# Mutating a helical minibinder against a histidine kinase

The starting design was a 64-residue minibinder whose two helices lay against a histidine kinase from Verrucomicrobiota, possibly a single domain of that protein.

Target: MNRHDTGTSLGLHRPAVEKSPREGIIPDLMTHRVLLVDDETDITELLAYNFRDAGYDVLTAADGMAAVSTAQRWLPEAIVLDLNLPGLDGFAVCEMLRVLPSTRDIPILMLTAFATDQSRRVGLQLGASAYLTKPFSPRDVVVRVTELVSHGKGDADVPA

Starting binder: SRRRRRERIRLLIYLYRLIIERHEKEIADLRAEGEDEAARESIEVKEARIRRHRRVIRELERQL

Predicted structure:
């Protein structure tokens, strides 16, 4: 009698019913989602490796509109956002995320090659949760995101 | 497609208008509370963003 299929078909990681060994039905109750927004593939791959090693589920976006749409669909628990993006700049991405109800409270860590006191204050005024400059240690980025997720969204403003 | 492109442009215009409205409200609130130095800096930032976003909206509208 096989009306109840218990297998995770196709190896998909989703809340799916499996007829046999543990598979896709287990919810990711301890997995945090992070969205990495940077057009430089080397950077997103390095960060994704470090976040996945720390237990995060990771998606990436290479431009601003992809970042906004992915955040709305996937609802990450934090966003790491590079300011130098093709097309829609990172400040505008931050502003858009803050006006949309579904993403309004998601912590945003901004990464930039150019951090002046002025640019950091502007980013925080536009809704960034924290700010780090390049070059950065990938471990430091993971630690800062973990702090933002743990302490409550949109609250931390301690600079790196 | 041209239809999908226009829908994306209209979404961007809508989002930029929402951002402008939020900044205008925040500026009004800051002025009502009295303008210390931090409030003045915040108002200047928001006004500059409003000006930029209005220009972007005009450019997007030309693409419709």
């Amino acid at each position: 009698m096989n009306r109840h299929d218990t297998g995770t078909s196709l190896g998909l990681h989703r809340p799916a019913v499996e007829k046999s060994p543990r598979e896709g039905i287990i919810p990711d109750l301890m997995t945090h989602r992070v969205l990495l927004v940077d057009d430089e593939t080397d950077i997103t791959e390095l960060l994704a490796y470090n976040f996945r090693d720390a237990g995060y589920d990771v998606l990436t976006a290479a431009d601003g509109m992809a970042a906004v749409s992915t955040a709305q669909r996937w609802l990450p628990e934090a966003i790491v956002l590079d300011l130098n993006l093709p097309g829609l700049d990172g400040f505008a991405v931050c502003e858009m995320l803050r006006v949309l109800p579904s993403t309004r409270d998601i912590p945003i860590l901004m990464l930039t090659a150019f951090a002046t006191d002025q640019s950091r204050r502007v980013g925080l005024q536009l809704g960034a949760s924290a700010y780090l400059t390049k070059p950065f240690s990938p471990r430091d980025v993971v630690v800062r995101v973990t702090e933002l997720v743990s302490h409550g969204k949109g609250d931390a403003d301690v600079p790196a | 497609s041209r239809r999908r492109r226009r829908e994306r442009i209209r979404l961007l215009i809508y989002l930029y208008r929402l951002i402008i409205e939020r900044h205008e409200k925040e500026i009004a609130d800051l002025r009502a509370e009295g303008e210390d130095e931090a409030a003045r800096e915040s108002i200047e930032v928001k006004e500059a963003r409003i000006r930029r976003h209005r220009r972007v909206i005009r450019e997007l509208e030309r693409q419709l």

Binder helix 1 rested on a largely hydrophobic patch formed by target M65, L88, M96, V99 and L100. Helix 2 met the target's acidic D89 and E95, along with V122 and L126. Below, residues numbered 65 or higher belong to the target, and all others to the binder.

None of these binders was made or assayed, and all structures and binding effects are predictions. Each variant was built on the running best, initially the starting design, and compared with it.

## Y16F/R22A

Binder Y16 packed on target L88 and M96, while R22 lay against R98 and V99 and hydrogen-bonded to the R98 backbone. The variant ranked far worse, and no reliable pose emerged. Phenylalanine lacks tyrosine's hydroxyl, and alanine lacks arginine's reach and hydrogen-bond donors, so either loss could have mattered.

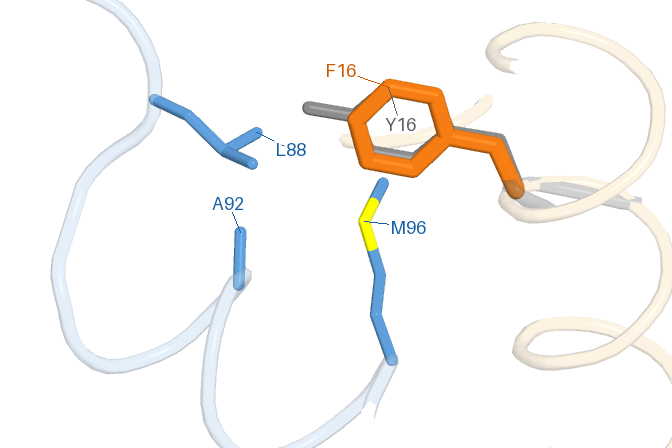
Y16F, overlaid on the earlier pose near L88, A92 and M96, with the old side chain gray, the new one orange and target residues blue. Dashes in these pictures mark polar contacts in a single prediction; the discussion ignores those that don't recur across predictions.

## L11Q/R49L

L11 only grazed target M65, whereas R49 formed salt bridges with D89 and E95 and packed on L126. The pair was computed to be strongly unfavorable. Q11 packed on M65 and L49 on V122 and L126, but the salt bridges were gone. Helix 1 gained contacts with the target loop at G87 and D89 while losing some with M96, V99 and L100. Removing the charge may have let the binder slip.

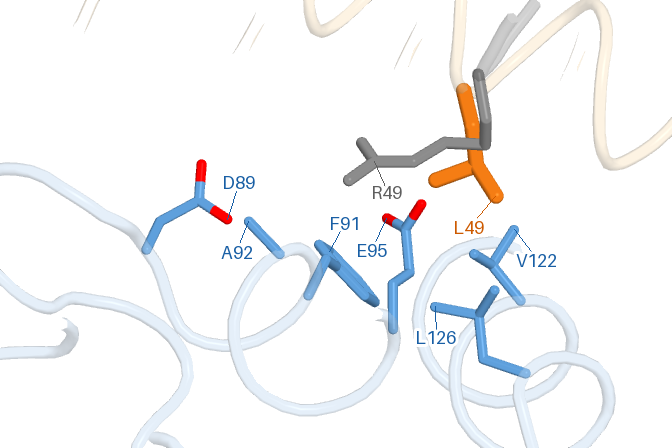
R49L beside target D89, E95, V122 and L126.

## Y16M/R49H

These mutations replaced the ring on target L88 and M96 and the arginine bridging D89 and E95. The variant came out far behind in the prediction, with its placement uncertain. Histidine is shorter than arginine and mostly neutral, probably a poor partner for the acidic pair, though Y16M may have contributed.

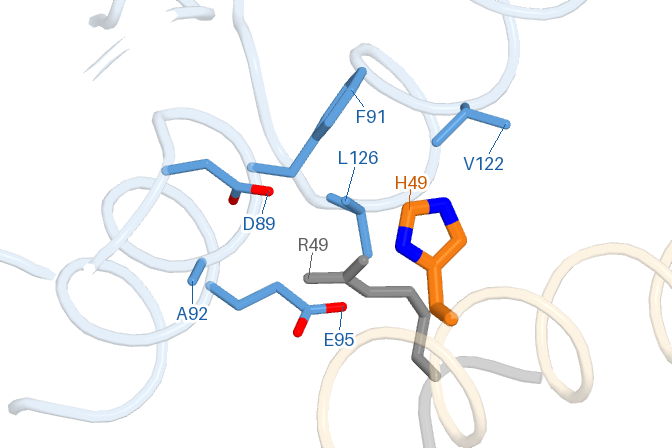
R49H with target D89, E95 and L126.

## L15A/E37P/I43V/R49S

L15 packed on target M96 and L100, and R49 held the salt bridges; E37 and I43 had no persistent target contact. This combination ranked much lower and could not be placed reliably. Small side chains plausibly gave up both packing and charge pairing, and proline can disturb a helix.

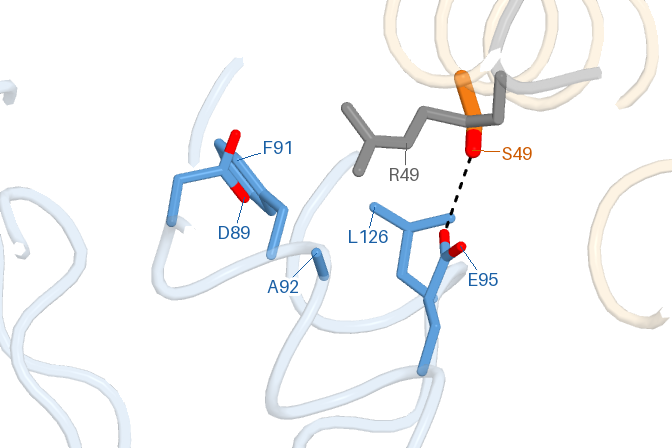
R49S near target D89, E95 and L126.

## R22L/R52F

R22 hydrogen-bonded to the backbone of target R98, and R52 formed a salt bridge with D89. Making both hydrophobic was far inferior by the score and left the pose unresolved. Neither new side chain can make those polar interactions, but their separate costs were unknown.

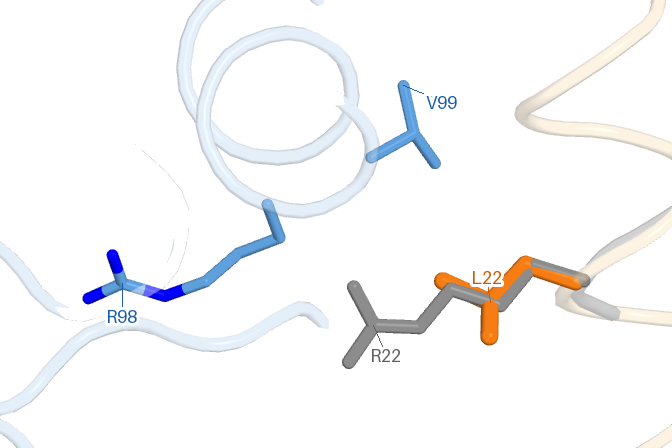
R22L, overlaid on the earlier pose beside target R98 and V99.

## L12M/L15Q/I19F/E41Q

L12 packed on target M65, L15 on M96 and L100, and I19 on E95, M96 and V99; E41 brushed R121 and Q125. The variant ranked far worse, without a dependable binding geometry. A polar amide at 15 and a bulky ring at 19 may both have fitted badly around M96.

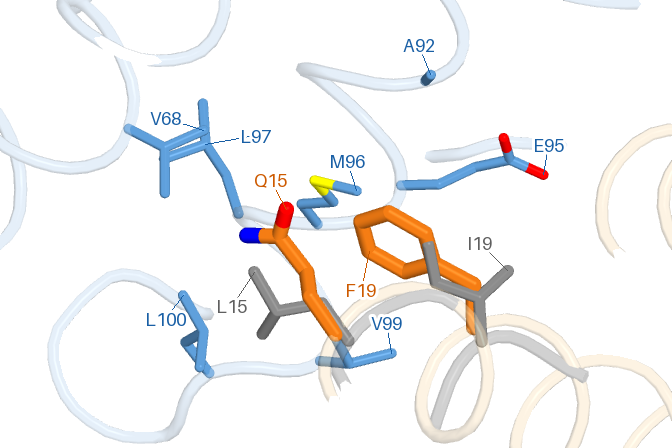
I19F and L15Q, overlaid on the earlier pose among target E95, M96, V99 and L100.

## L11F/L12E/R49K/R52K

L11 grazed target M65 and L12 packed on it, while both arginines paired with D89 and R49 also with E95. The prediction put this variant far behind and gave no trustworthy pose. Lysine keeps the charge but lacks arginine's broad hydrogen-bonding head, which may matter at 49. The acid introduced beside M65 was another possible cause.

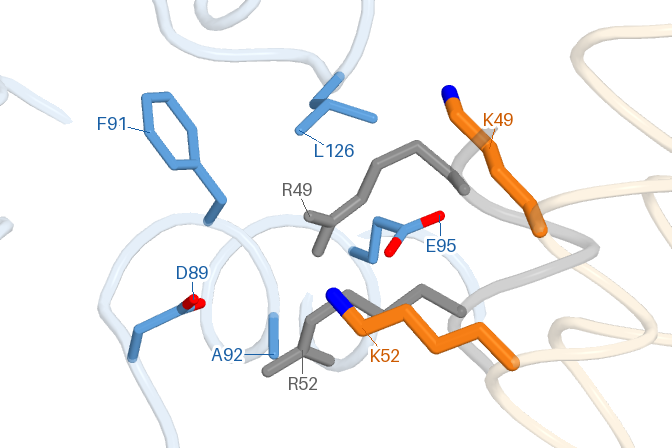
R49K and R52K near target D89 and E95.

## Y16E/R22E/E41R/V45T

Y16 lay on target L88 and M96, R22 on R98 and V99, and V45 on V122, with E41 just reaching R121 and Q125. The set was computed to be highly unfavorable, with no settled pose. It put polar groups on hydrophobic surfaces and a positive charge near R121, any of which might have hurt.

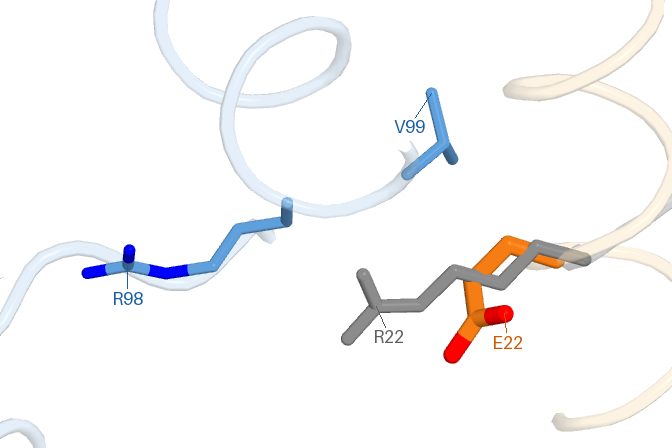
R22E, overlaid on the earlier pose next to target R98 and V99.

## L15I/L18I

L15 packed on target M96 and L100, and L18 on V99. Exchanging both for their isomer ranked much lower, and the pose became uncertain. Isoleucine is similarly hydrophobic but branches closer to the backbone, so shape or helix stability probably mattered.

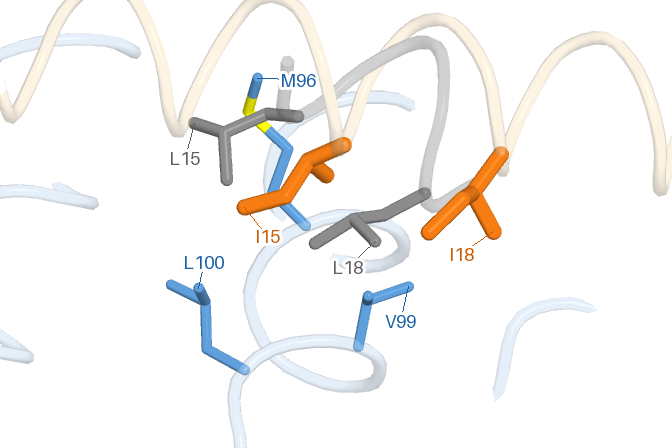
L15I and L18I with target M96, V99 and L100.

## L18M/E41R

L18 rested on target V99, and E41 lay at the fringe of R121 and Q125. The variant was greatly inferior by the score and found no reliable placement. Flexible methionine may have packed less well, or the new arginine may have repelled R121.

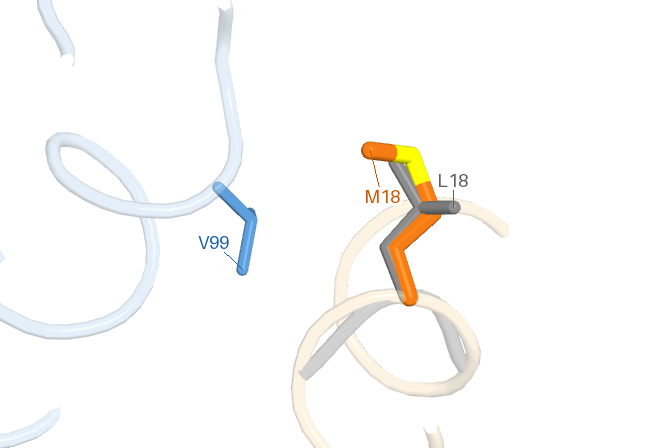
L18M, overlaid on the earlier pose beside target V99.

## R4E/R52H

R4 had no lasting target contact, and R52 formed a salt bridge with target D89. This variant ranked better and became the running best. Neither new residue contacted the target steadily, so the contacts did not explain the gain, though they showed that the bridge from 52 was dispensable here. E4 might have eased repulsion in the binder's arginine-rich N-terminus.

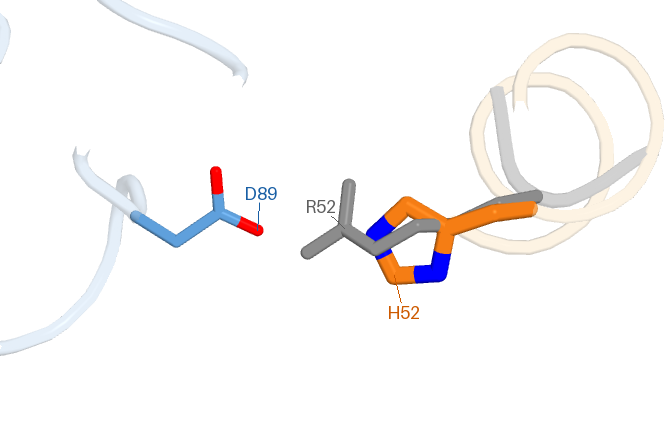
R52H near target D89.

## L11F/L12V/Y16L/R22Y

In the new running best, L11 and L12 packed on target M65 and Y16 on M96, while R22 kept its hold on R98 and V99. The variant came out far behind in the prediction. F11 packed on Q72, V12 on M65 and L88, and L16 on M96, and binder H53 gained A92. Y22 had no steady contact, a loss that may have outweighed the new packing.

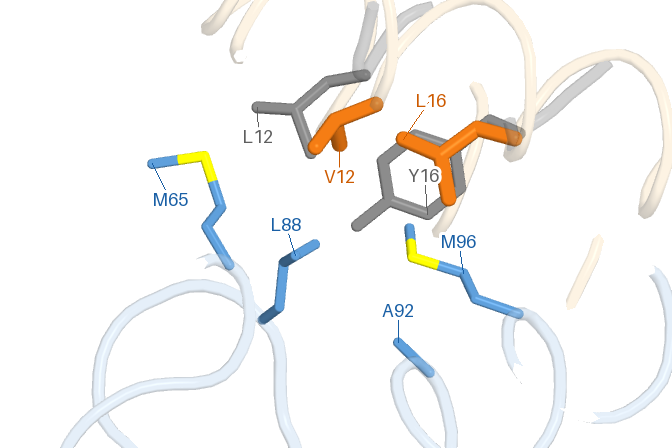
L12V and Y16L with target M65, L88, A92 and M96.

## L11Y/Y16K/I19V/R22L

L11 touched target M65, Y16 touched M96, I19 packed on E95, M96 and V99, and R22 bonded to the R98 backbone. Together the mutations ranked far worse, with no credible pose. A charge beside M96 and the loss of R22 were plausible causes, but the result could not condemn each mutation individually.

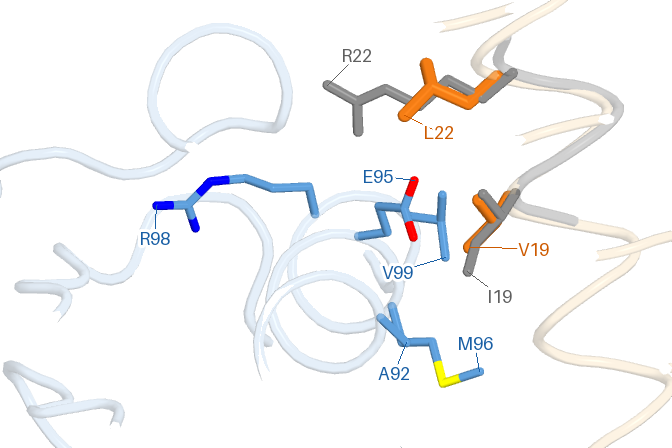
I19V and R22L near target E95, M96, R98 and V99.

## L12F/L18I/I19Y/R49A

L12 packed on target M65, L18 on V99, and I19 on E95, M96 and V99; R49 paired with E95 and lay on L126. The combination was computed to be very unfavorable, and its placement was unreliable. Tyrosine may have crowded position 19, and alanine could not maintain the salt bridge.

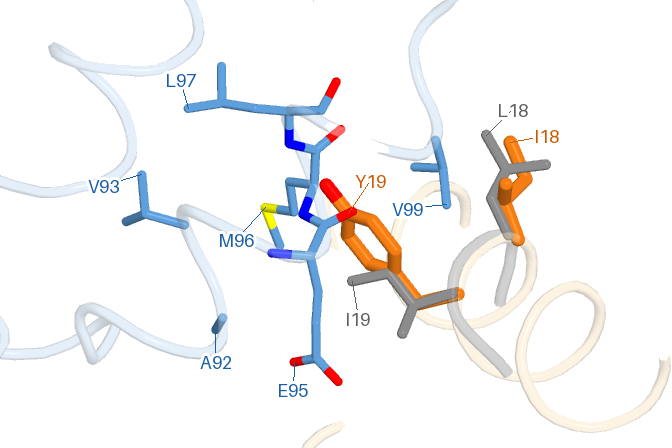
I19Y and L18I, overlaid on the earlier pose near target E95, M96 and V99.

## L18K/R22H/H23A/R49E

L18 and R22 sat on target V99, with R22 also bonded to R98, while H23 and R49 both engaged E95. The variant ranked far lower and yielded no dependable pose. Target E95 would have lost partners and faced another acid, a likely penalty alongside the changes at V99.

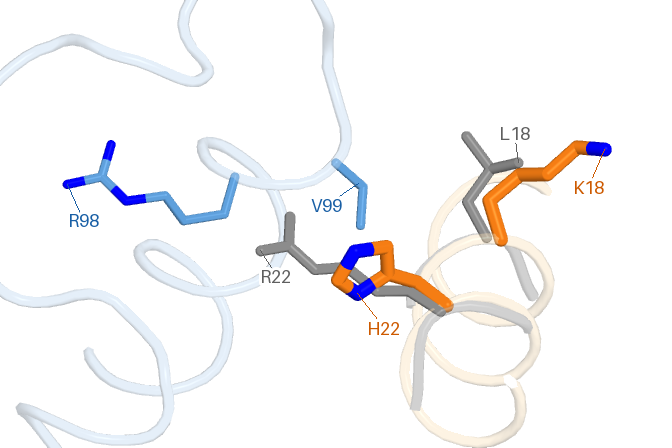
R22H and L18K, overlaid on the earlier pose beside target R98 and V99.

## L12Q/K46R

L12 packed on target M65, and K46 made only glancing contact with Q125. The pair came out ahead in the prediction, replacing the running best. Q12 still packed on M65, and R46 hydrogen-bonded to the Q125 backbone. Arginine's longer reach may have secured helix 2, although neither mutation was tried alone.

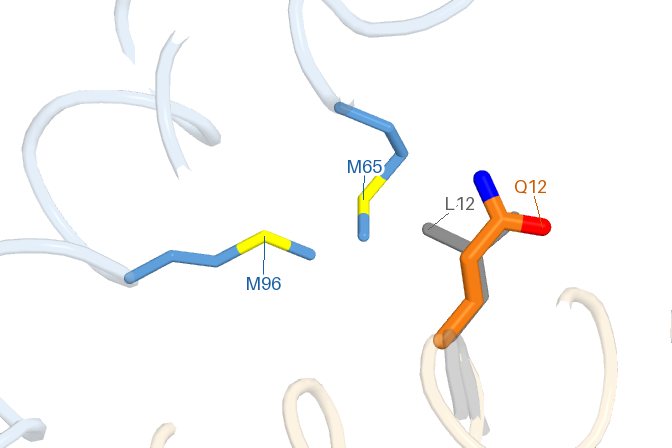
L12Q with target M65 and M96.

## Y16H/S42A

Y16 now packed on target L88 and M96, and S42 skimmed Q125. The variant ranked about level with the running best and was not adopted. H16 retained M96 but not L88, and A42 remained marginal. A smaller polar ring apparently sufficed here; phenylalanine's earlier poor showing had been confounded by R22A.

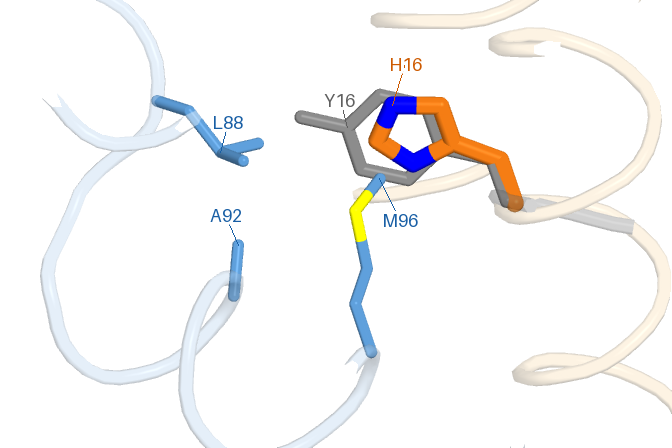
Y16H beside target L88, A92 and M96.

## Q12T/L15V

Q12 packed on target M65, and L15 spanned M65, M96 and L100. Shortening both was far inferior by the score. T12 scarcely reached M65, and V15 kept only M96; binder Y16 also lost M96, and I19 lost V99. The short, β-branched side chains probably loosened helix 1 along the patch.

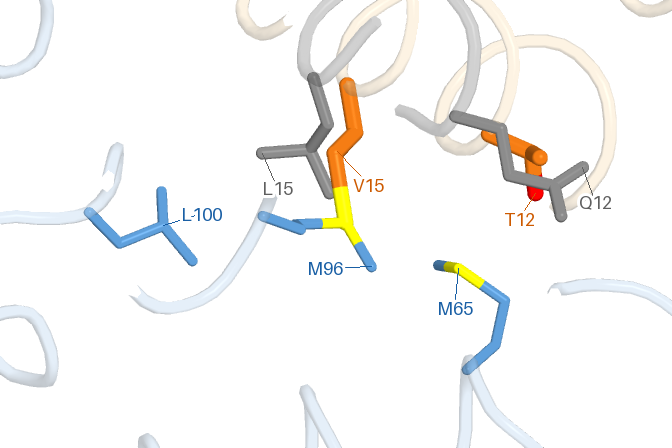
L15V and Q12T with target M65, M96 and L100.

## R2E/L11Y/I19V/R62A

L11 packed on target M65 and I19 on E95, M96 and V99, while R2 and R62 had no stable target contacts. The variant ranked higher and became the running best. Y11 kept M65 and added a hydrogen bond to Q72, and V19 retained isoleucine's partners. The new bond may have helped, as may the reduced positive charge from E2 and A62, both still out of steady contact. L11Y and I19V had fared badly alongside Y16K/R22L, showing how much companion mutations can matter.

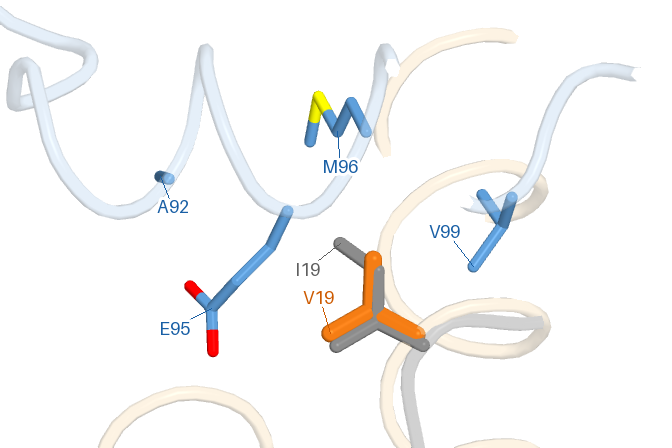
I19V among target A92, E95, M96 and V99.

## The final design

The best design overall carried R2E/R4E/L11Y/Q12 in helix 1 together with I19V, and K46R/R52H/R62A in helix 2, with Q12 coming from L12Q.

Final binder: SERERRERIRYQIYLYRLVIERHEKEIADLRAEGEDEAARESIEVREARIRHHRRVIRELEAQL

It ranked far better than the start, and its interface was predicted with confidence. In this model, binder E41 formed a salt bridge with target R121, while R22 packed on V99 without its earlier hydrogen bond.

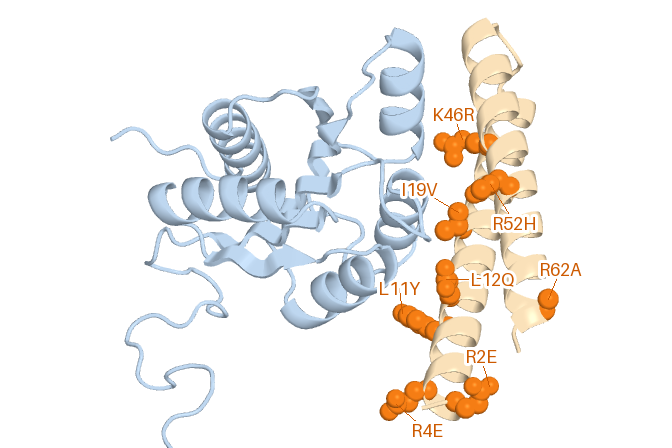
The final complex, with the target pale blue, the binder pale orange and side chains that differ from the start shown as orange spheres.

## What the target wants from a binder

On helix 1, the predictions favored leucines at 15 and 18 and a modest aliphatic residue at 19, covering target M96, V99 and L100. They accommodated tyrosine or histidine at 16 and favored keeping R22 beside V99 and H23 on E95. The best design met target M65 with Q12 and Y11, whose hydroxyl also reached Q72.

On helix 2, they favored arginine at 49 for target D89 and E95, supported by H53 on E95, V45 on V122, R46 on the Q125 backbone and E41 opposite R121. Position 52 did not need its salt bridge.

Every variant that replaced L15, L18, R22, E41 or R49 ranked far worse, as did those with an aromatic ring at 19 or a charge at 16. Since mutations always came in groups, these are cautions about individual positions, not isolated effects. Overall, the predictions favored preserving the shape of the hydrophobic contact and the partners of target E95, while adding hydrogen bonds at the rim and trimming positive charge away from the interface.